Engineer: A leucine in a short loop between two strands is the centrepiece of this site, touched by both chains of an antibody Fv. The target is the DEP domain of Caenorhabditis elegans protein let-99.

Target sequence: FRSNLSLKTNRRGLATAENSFSGKEAVDFLMIEMPRIIPNNVPERDKMQKFLEFMMDMNVISEAFPKKVKQRRPFSESRIYLFMK

Starting design: VH: EVQLVESGGGLVQPGGSLRLSCAASGFTSSSPIYNWVRQAPGKGLEWVGEIEDLDGSLTTHYAESVKGRFTISRDDSKNSLYLQMNSLKTEDTAVYYCARNRVITADNPSEDDGKFPWGQGTTVTVSS VL: DIVMTQTPLSLSVTPGQPASISCKSSQSLEDDDGDDALNWVLQKPGQSPQRLIYEADDRDSGVPDRFSGSGSGTDFTLKISRVEAEDVGVYYCMQSYNPLTFGQGTKLEIK

Co-folded model of the target and the binder:
Amino acid sequence: FRSNLSLKTNRRGLATAENSFSGKEAVDFLMIEMPRIIPNNVPERDKMQKFLEFMMDMNVISEAFPKKVKQRRPFSESRIYLFMK
Amino acid sequence: EVQLVESGGGLVQPGGSLRLSCAASGFTSSSPIYNWVRQAPGKGLEWVGEIEDLDGSLTTHYAESVKGRFTISRDDSKNSLYLQMNSLKTEDTAVYYCARNRVITADNPSEDDGKFPWGQGTTVTVSS
Amino acid sequence: DIVMTQTPLSLSVTPGQPASISCKSSQSLEDDDGDDALNWVLQKPGQSPQRLIYEADDRDSGVPDRFSGSGSGTDFTLKISRVEAEDVGVYYCMQSYNPLTFGQGTKLEIK
Repeated sequence: FRSNLSLKTNRRGLATAENSFSGKEAVDFLMIEMPRIIPNNVPERDKMQKFLEFMMDMNVISEAFPKKVKQRRPFSESRIYLFMK
Repeated sequence: EVQLVESGGGLVQPGGSLRLSCAASGFTSSSPIYNWVRQAPGKGLEWVGEIEDLDGSLTTHYAESVKGRFTISRDDSKNSLYLQMNSLKTEDTAVYYCARNRVITADNPSEDDGKFPWGQGTTVTVSS
Repeated sequence: DIVMTQTPLSLSVTPGQPASISCKSSQSLEDDDGDDALNWVLQKPGQSPQRLIYEADDRDSGVPDRFSGSGSGTDFTLKISRVEAEDVGVYYCMQSYNPLTFGQGTKLEIK
């Protein structure tokens, strides 16, 4: 997943995030790749979103542009993410 | 320790040209996005234009009041931003500031690169 | 272009008293993250502008907590809970949705 997802520079207003990806790109990638890895798996977007939410819970990915005054927000296809080390 | 320094301002007659420079130092990386903003004497702030380099895709955008007369360029090897001003008018008289957008990376995912940094400005006076 | 309208344009405040500045945009500033691309900038006398607030209510590093932002969509407010002499200057709201545009400015004075 990490090595094959295409990373780019994404912009939000007065900030940019290098080597980042959108939630939509991540879901689209998983929709294509999960059937190749797990035969007989019928991919669904909401299940891919829940998997990405789990990856956020495990600190594998995080929001590139978080709000300082809010708790961690749930996964959204419209947001930008970074892979954590 | 981060710094933006504008230069190249001066007195010029209407119809003349000037080239402003903005030198960036102390930043960990070049920003994909820079902006020029100006302030006429006794007036408010006015956006002039931006230059955006997202993964090699270079674009510029300008305020309508300067479009066709001003050109923004950048040289990342020198950490420098430029504003070429042609066909200057008296209403272009202002202090010109450059501003740098924040850059977030995996190594610094939530770090504030400093405030939205502004330079100290360079003064352009267009007068006959 | 997105038009930013500030009120009041001038404000005279007794030290220690609160101040409030309103900013309205001609269209919603909510971005795809669900955040508002609204910033507050202070220009002190004889100085370059400096940003105080971004994303409507996030303070920049080093900005005192007496400054707070609020609002969403098209209506935003900057509040100073207790004005100090060092707070004198012109306050601008600035939208960063695209392109950058500024309010007219609010001059804060001490009376």

Analyst: Every structure and binding effect here is inferred by computation, not measured. Binder residues carry VH or VL, target residues have no prefix, and numbering runs sequentially along each chain.

That leucine, L14, lies against VH N101, VH F116, VL S96 and VL L100. The CDR-H3 backbone pairs with the target's at L14, T16 and E18, while acidic binder side chains meet R11, R12, K67 and R73.

Engineer: Evaluate the effect of VH R102A on affinity for the target.

Analyst: Predicted affinity increases slightly, and the edit is kept. Alanine at this CDR-H3 position makes the same backbone hydrogen bonds to L14 and T16 as arginine and still rests on A15, so the contacts don't explain the gain.

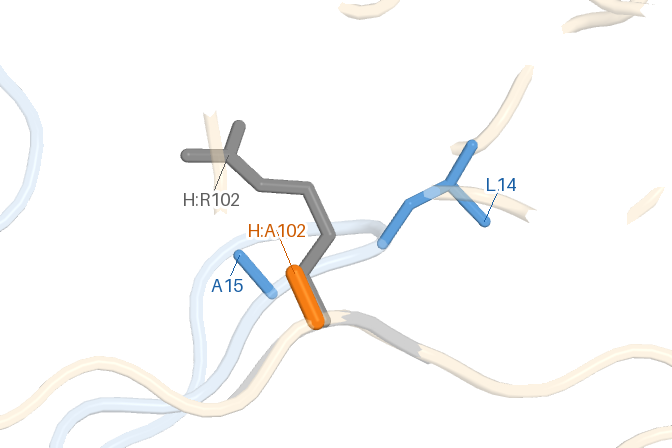
VH R102A beside L14 and A15, with the old side chain gray, the new one orange and target residues blue. Here and below, any dashes link polar atoms that lie close in one sampled model; only those that persist from model to model count as bonds in the text.

Engineer: Tell me whether VH N101G + VH P109V + VL A37L affects binding.

Analyst: It seems to: modelled binding improves, and all three edits carry forward. VH V109 settles onto A64, P66, L82 and M84, where proline had no lasting contact. VL L37 newly reaches R12, while VH G101 largely lets go of L14. Covering a nonpolar patch with valine is a plausible reason, but no edit is tested alone.

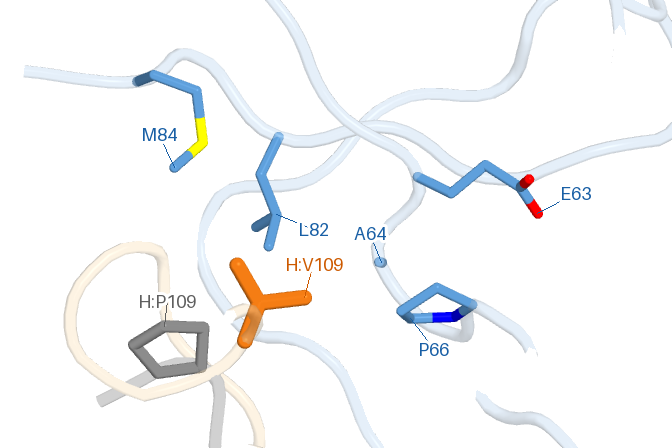
VH P109V with target E63, A64, P66, L82 and M84.

Engineer: Should VH P32S + VL D58E be avoided?

Analyst: No, it slightly boosts predicted binding and becomes the best design so far. In CDR-L2, the longer glutamate keeps the salt bridge to K67 and extends to V69. In CDR-H1, serine gives up most of proline's contact with T16, while neighbouring VH S31 engages T9 and T16. Either edit could be responsible.

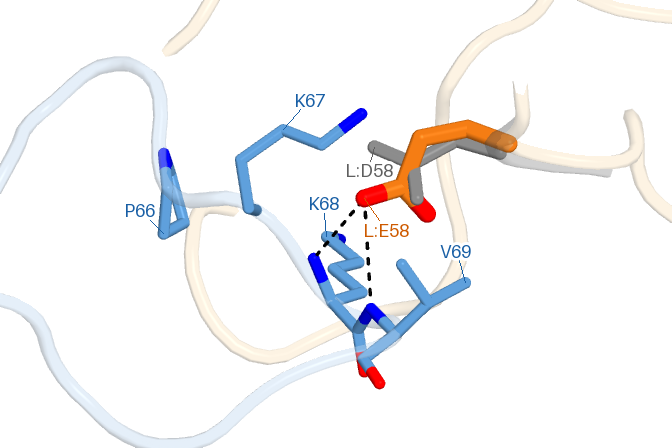
VL D58E with target P66, K67, K68 and V69.

Engineer: What does VL D35E + VL L100I do to affinity?

Analyst: Nothing discernible in the prediction, so neither edit is kept. Glutamate in CDR-L1 holds the salt bridge to R73 and adds one to K67, and isoleucine in CDR-L3 leans on L14 as leucine does.

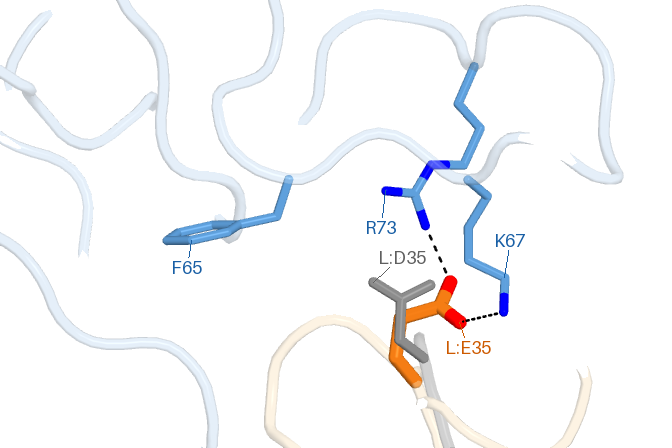
VL D35E with target F65, K67 and R73.

Engineer: Does VH F116I + VL M94L affect binding?

Analyst: It doesn't appear to in the model, and the best design so far stands. Isoleucine takes over phenylalanine's contact with L14, and VL 94 only grazes that leucine either way. An aromatic ring seems unnecessary at VH 116.

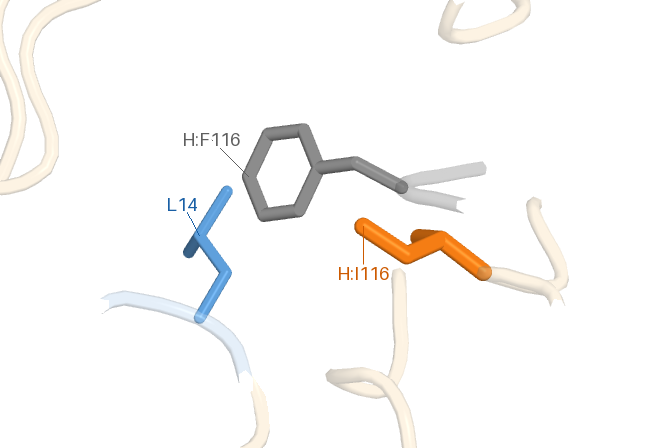
VH F116I with target L14.

Engineer: Should VH S32T + VH E50Q be avoided?

Analyst: Not necessarily; it is predicted to be neutral, though it isn't adopted. Glutamine in CDR-H2 turns a salt bridge with R11 into a hydrogen bond, and VH 32 stays at the fringe. The charge may be dispensable because VH E52 still offers R11 an acid.

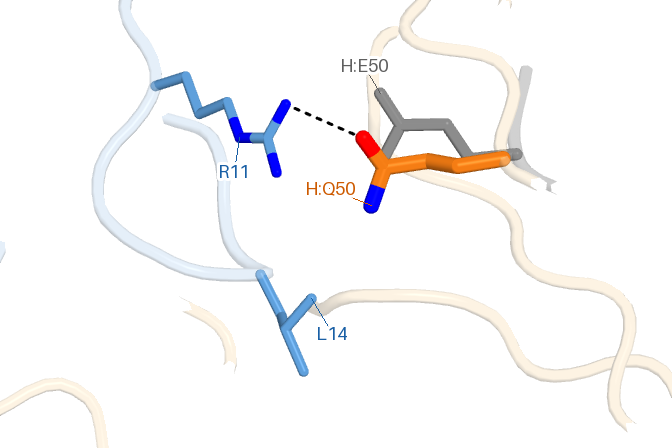
VH E50Q with target R11 and L14.

Engineer: Evaluate the effect of VH A102I + VH I104Y.

Analyst: Predicted affinity decreases, and the mutant is dropped. Both larger side chains add contact with A15, and their backbone bonds to the target persist, so the contacts show no obvious fault. Extra bulk may fit poorly along the paired strands, but I can't assign that to one edit.

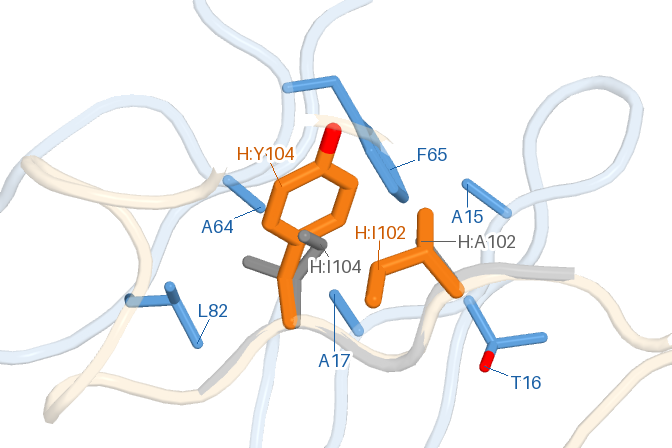
VH A102I + VH I104Y with target A15, T16, A17, A64, F65 and L82.

Engineer: Tell me whether VH A102S + VH D107E changes binding.

Analyst: Computed binding appears unchanged, so the pair is left out. Serine preserves the backbone bond to T16. Glutamate loses aspartate's salt bridge to K85, which suggests that this link to the end of the target chain matters little.

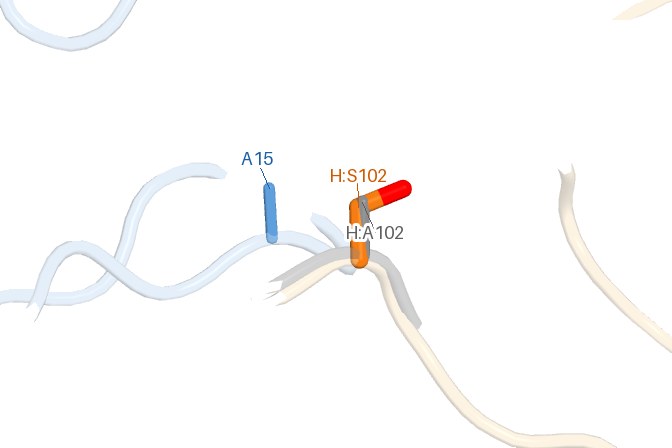
VH A102S with target A15.

Engineer: Is VH V109Y + VL D57E one to avoid?

Analyst: Not necessarily; the prediction is neutral, and it isn't kept. Tyrosine covers valine's patch and spreads to S62 and E63, while VL E57 bridges to K70 as well as K67. VL D35 and VL E58 lose contacts nearby, perhaps offsetting the wider footprint.

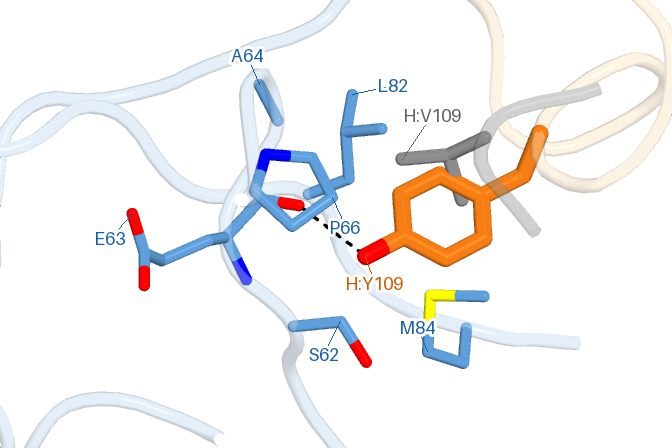
VH V109Y with target S62, E63, A64, P66, L82 and M84.

Engineer: How does affinity respond to VH A102R + VH D107E + VL D33W?

Analyst: No discernible effect is predicted, and nothing carries forward. Tryptophan trades a salt bridge with R12 for broad packing that includes R12, F65 and R73. Meanwhile, VH E107 loses K85, and the restored arginine sits near the like-charged K68. Gains and losses may cancel.

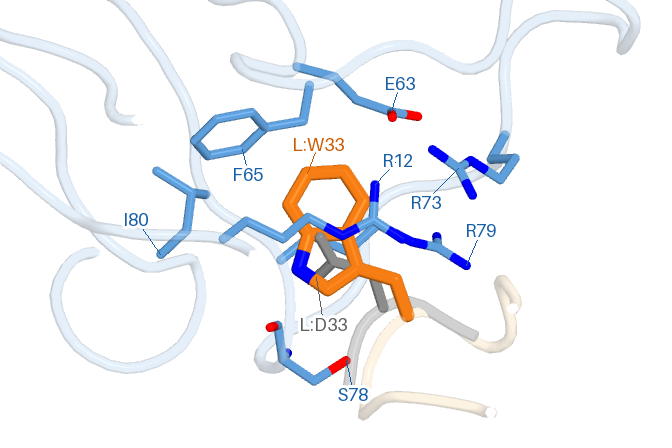
VL D33W with target R12, E63, F65, R73, S78, R79 and I80.

Engineer: Does VH I33V + VL D31Q alter binding?

Analyst: Apparently not in the model, so the design stays as it is. The shorter valine remains against R11 but no longer reaches T16. VL 31 only brushes R12, whether acid or amide.

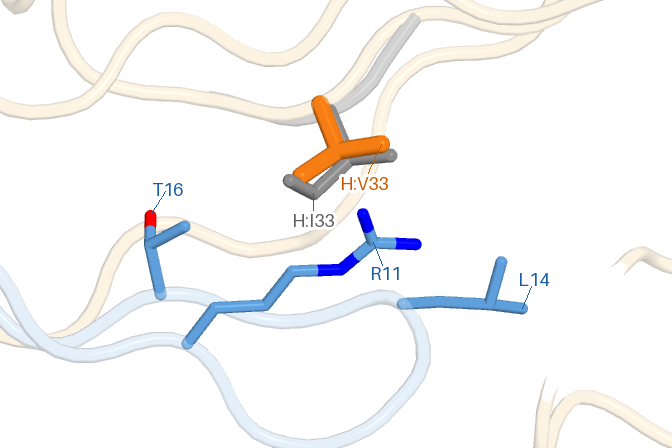
VH I33V with target R11, L14 and T16.

Engineer: Should VH E52K + VH A102P be avoided?

Analyst: Not necessarily; it computes as neutral and is set aside. Lysine replaces a salt bridge with a positive charge next to R11, and VH E50 loses its bridge too. Proline keeps the backbone bond to T16 and adds packing against L14 and A15. That may compensate, or the R11 bridges may be worth less than they look.

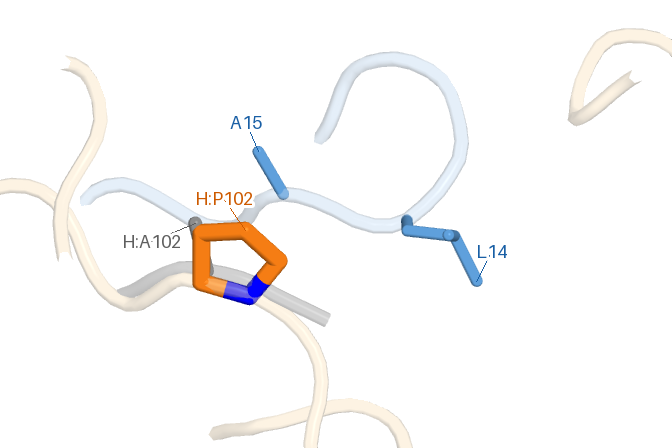
VH A102P with target L14 and A15.

Engineer: Evaluate VH A102S + VH A106V + VH E111S.

Analyst: There is no discernible effect on predicted affinity, and these CDR-H3 edits aren't retained. VH S102 holds the bond to T16, while VH S111 loses a backbone hydrogen bond to K68. VH V106 meets M84 more firmly than alanine does, but VH V109 slips off it, so that contact merely changes hands.

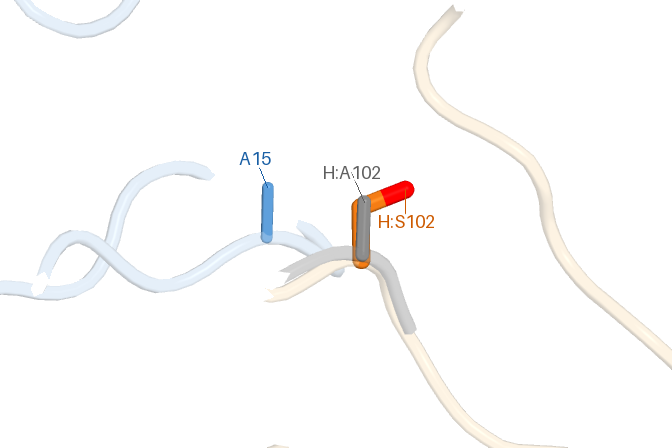
VH A102S with target A15.

Engineer: Tell me whether VH S31N + VL D35E affects binding.

Analyst: It seems to: predicted binding improves slightly, and both edits stay. Where serine bonds through its backbone, asparagine brings side-chain hydrogen bonds to T9 and E18. Glutamate again bridges to both K67 and R73. Since VL D35E was part of an earlier neutral mutant, asparagine is the likelier contributor, though it isn't isolated.

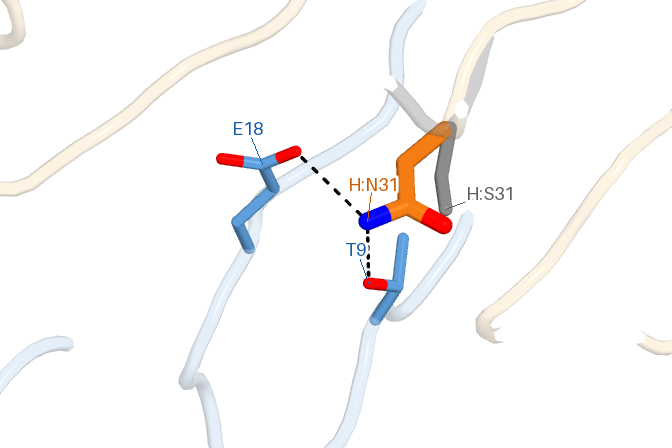
VH S31N with target T9 and E18.

Engineer: Should VH G101P + VH E111S + VH F116Y be avoided?

Analyst: Yes, predicted binding drops sharply, and the mutant is rejected. Proline presses on L14, which glycine hardly touches, and tyrosine takes phenylalanine's place against it. VH 111 is off the target before and after. VH N31 and VH A102 lose their backbone bonds to T16, so a stiffer loop or a crowded L14 pocket may disturb the pairing. The edits' separate shares are unknown.

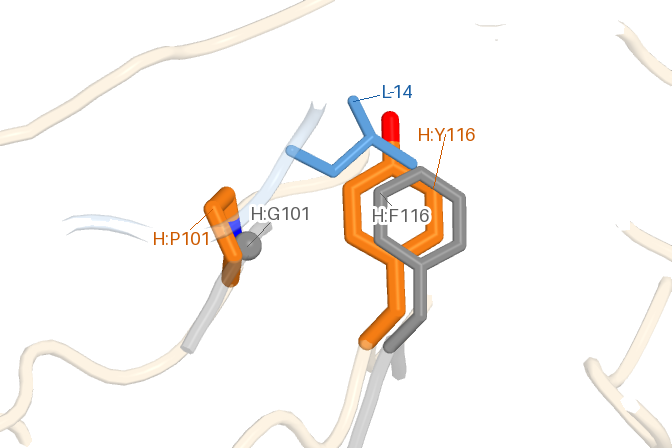
VH G101P + VH F116Y with target L14.

Engineer: What is the effect of VH I33E + VL E58D on affinity?

Analyst: None that the prediction can discern, so neither is adopted. VH E33 gains a salt bridge to R11 but gives up isoleucine's contact with T16. The shorter VL D58 still pairs with K67, and exchanges packing against V69 for a hydrogen bond to its backbone.

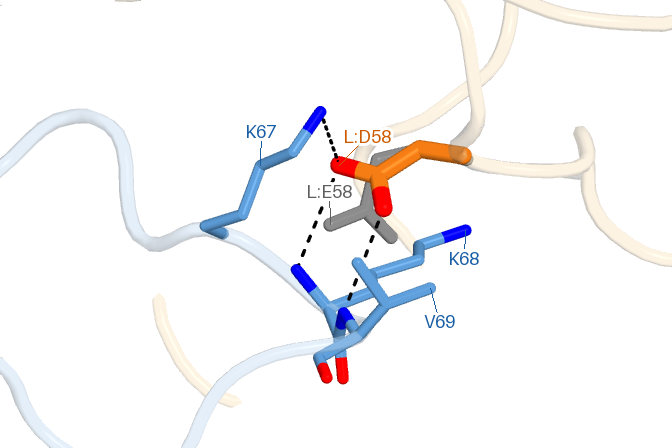
VL E58D with target K67, K68 and V69.

Engineer: Does VH D53S affect binding?

Analyst: It isn't predicted to, and aspartate stays. Neither side chain at this CDR-H2 position makes lasting contact with the target.

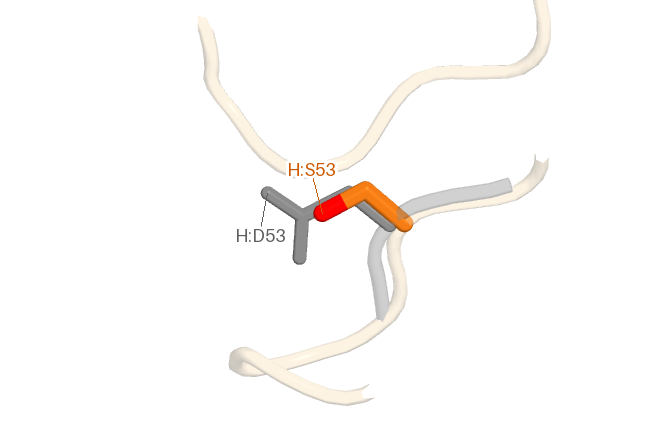
VH D53S, with no target residue close enough to draw.

Engineer: Should VH S110N + VH D113N + VL P99G be avoided?

Analyst: No, it boosts modelled binding and becomes the best design so far. The contacts explain little: VH N110 just grazes M84, the other two positions remain off the target, and VL L37 picks up G13. An effect on the shape or flexibility of CDR-H3 or CDR-L3 is possible, but that is conjecture.

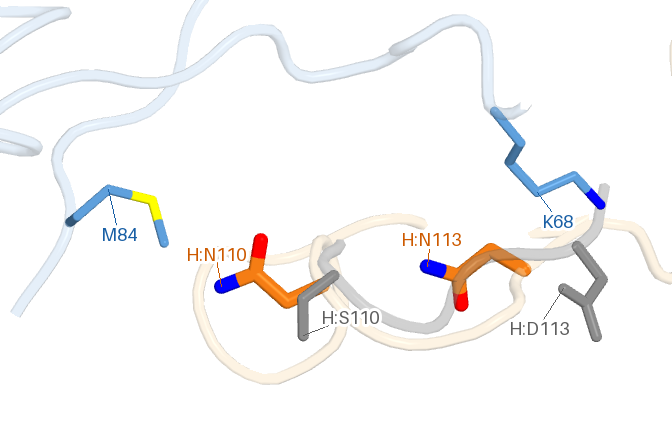
VH S110N + VH D113N with target K68 and M84.

Engineer: Evaluate the effect of VL E55Q + VL L100M.

Analyst: Expected affinity shows no discernible change, so the pair isn't kept. Glutamine forfeits salt bridges to R12 and K67 but retains the backbone bond to K67, and methionine replaces leucine against L14. Neighbouring acids may cover for the missing charge.

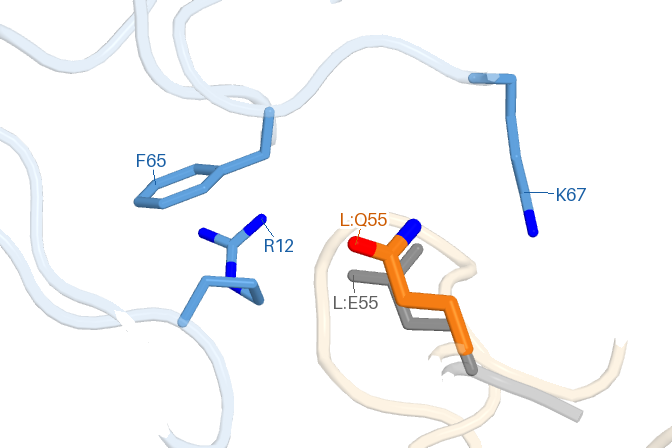
VL E55Q with target R12, F65 and K67.

Engineer: Which design is best overall?

Analyst: The one carrying VH S31N + VH P32S + VH N101G + VH R102A + VH P109V + VH S110N + VH D113N, together with VL D35E + VL A37L + VL D58E + VL P99G. It is predicted to bind far better than the start, and its interface is modelled with confidence.

Final design: VH: EVQLVESGGGLVQPGGSLRLSCAASGFTSSNSIYNWVRQAPGKGLEWVGEIEDLDGSLTTHYAESVKGRFTISRDDSKNSLYLQMNSLKTEDTAVYYCARGAVITADNVNEDNGKFPWGQGTTVTVSS VL: DIVMTQTPLSLSVTPGQPASISCKSSQSLEDDDGEDLLNWVLQKPGQSPQRLIYEADERDSGVPDRFSGSGSGTDFTLKISRVEAEDVGVYYCMQSYNGLTFGQGTKLEIK

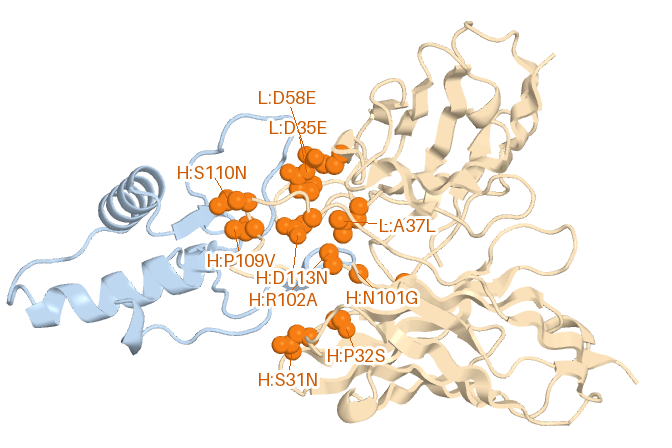
The whole final complex, with the target pale blue, the binder pale orange and side chains that differ from the start as orange spheres.

Engineer: What does this target want from a binder?

Analyst: The predictions favor a CDR-H3 that pairs backbone to backbone with T16 and E18, through VH 102 and VH I104. Alanine slightly outdoes arginine at VH 102, and serine and proline also appear in neutral mutants. Around L14, the favored design has glycine at VH 101 and nonpolar side chains at VH 116 and VL 100, where some exchange is tolerated.

It also puts a hydrophobic residue at VH 109 over A64, L82 and M84, with valine apparently enough, and an amide at VH 31 to bond with T9 and E18. Both arrive alongside other edits, so their individual worth is inferred. The same caution covers VH N110, VH N113 and VL G99, which help as a group with hardly any direct contact.

Acids face the target's basic residues: VH 50 and VH 52 at R11, and VL 33, 35, 55, 57 and 58 around R12, K67 and R73. Mutants that add or remove such salt bridges often come out level, so extra bridges alone promise little.

The predictions disfavor two combinations: bulkier residues at both VH 102 and VH 104, and above all the mutant placing proline at VH 101 and tyrosine at VH 116. They favor leaving room around L14 and keeping the backbone bonds to T16 intact.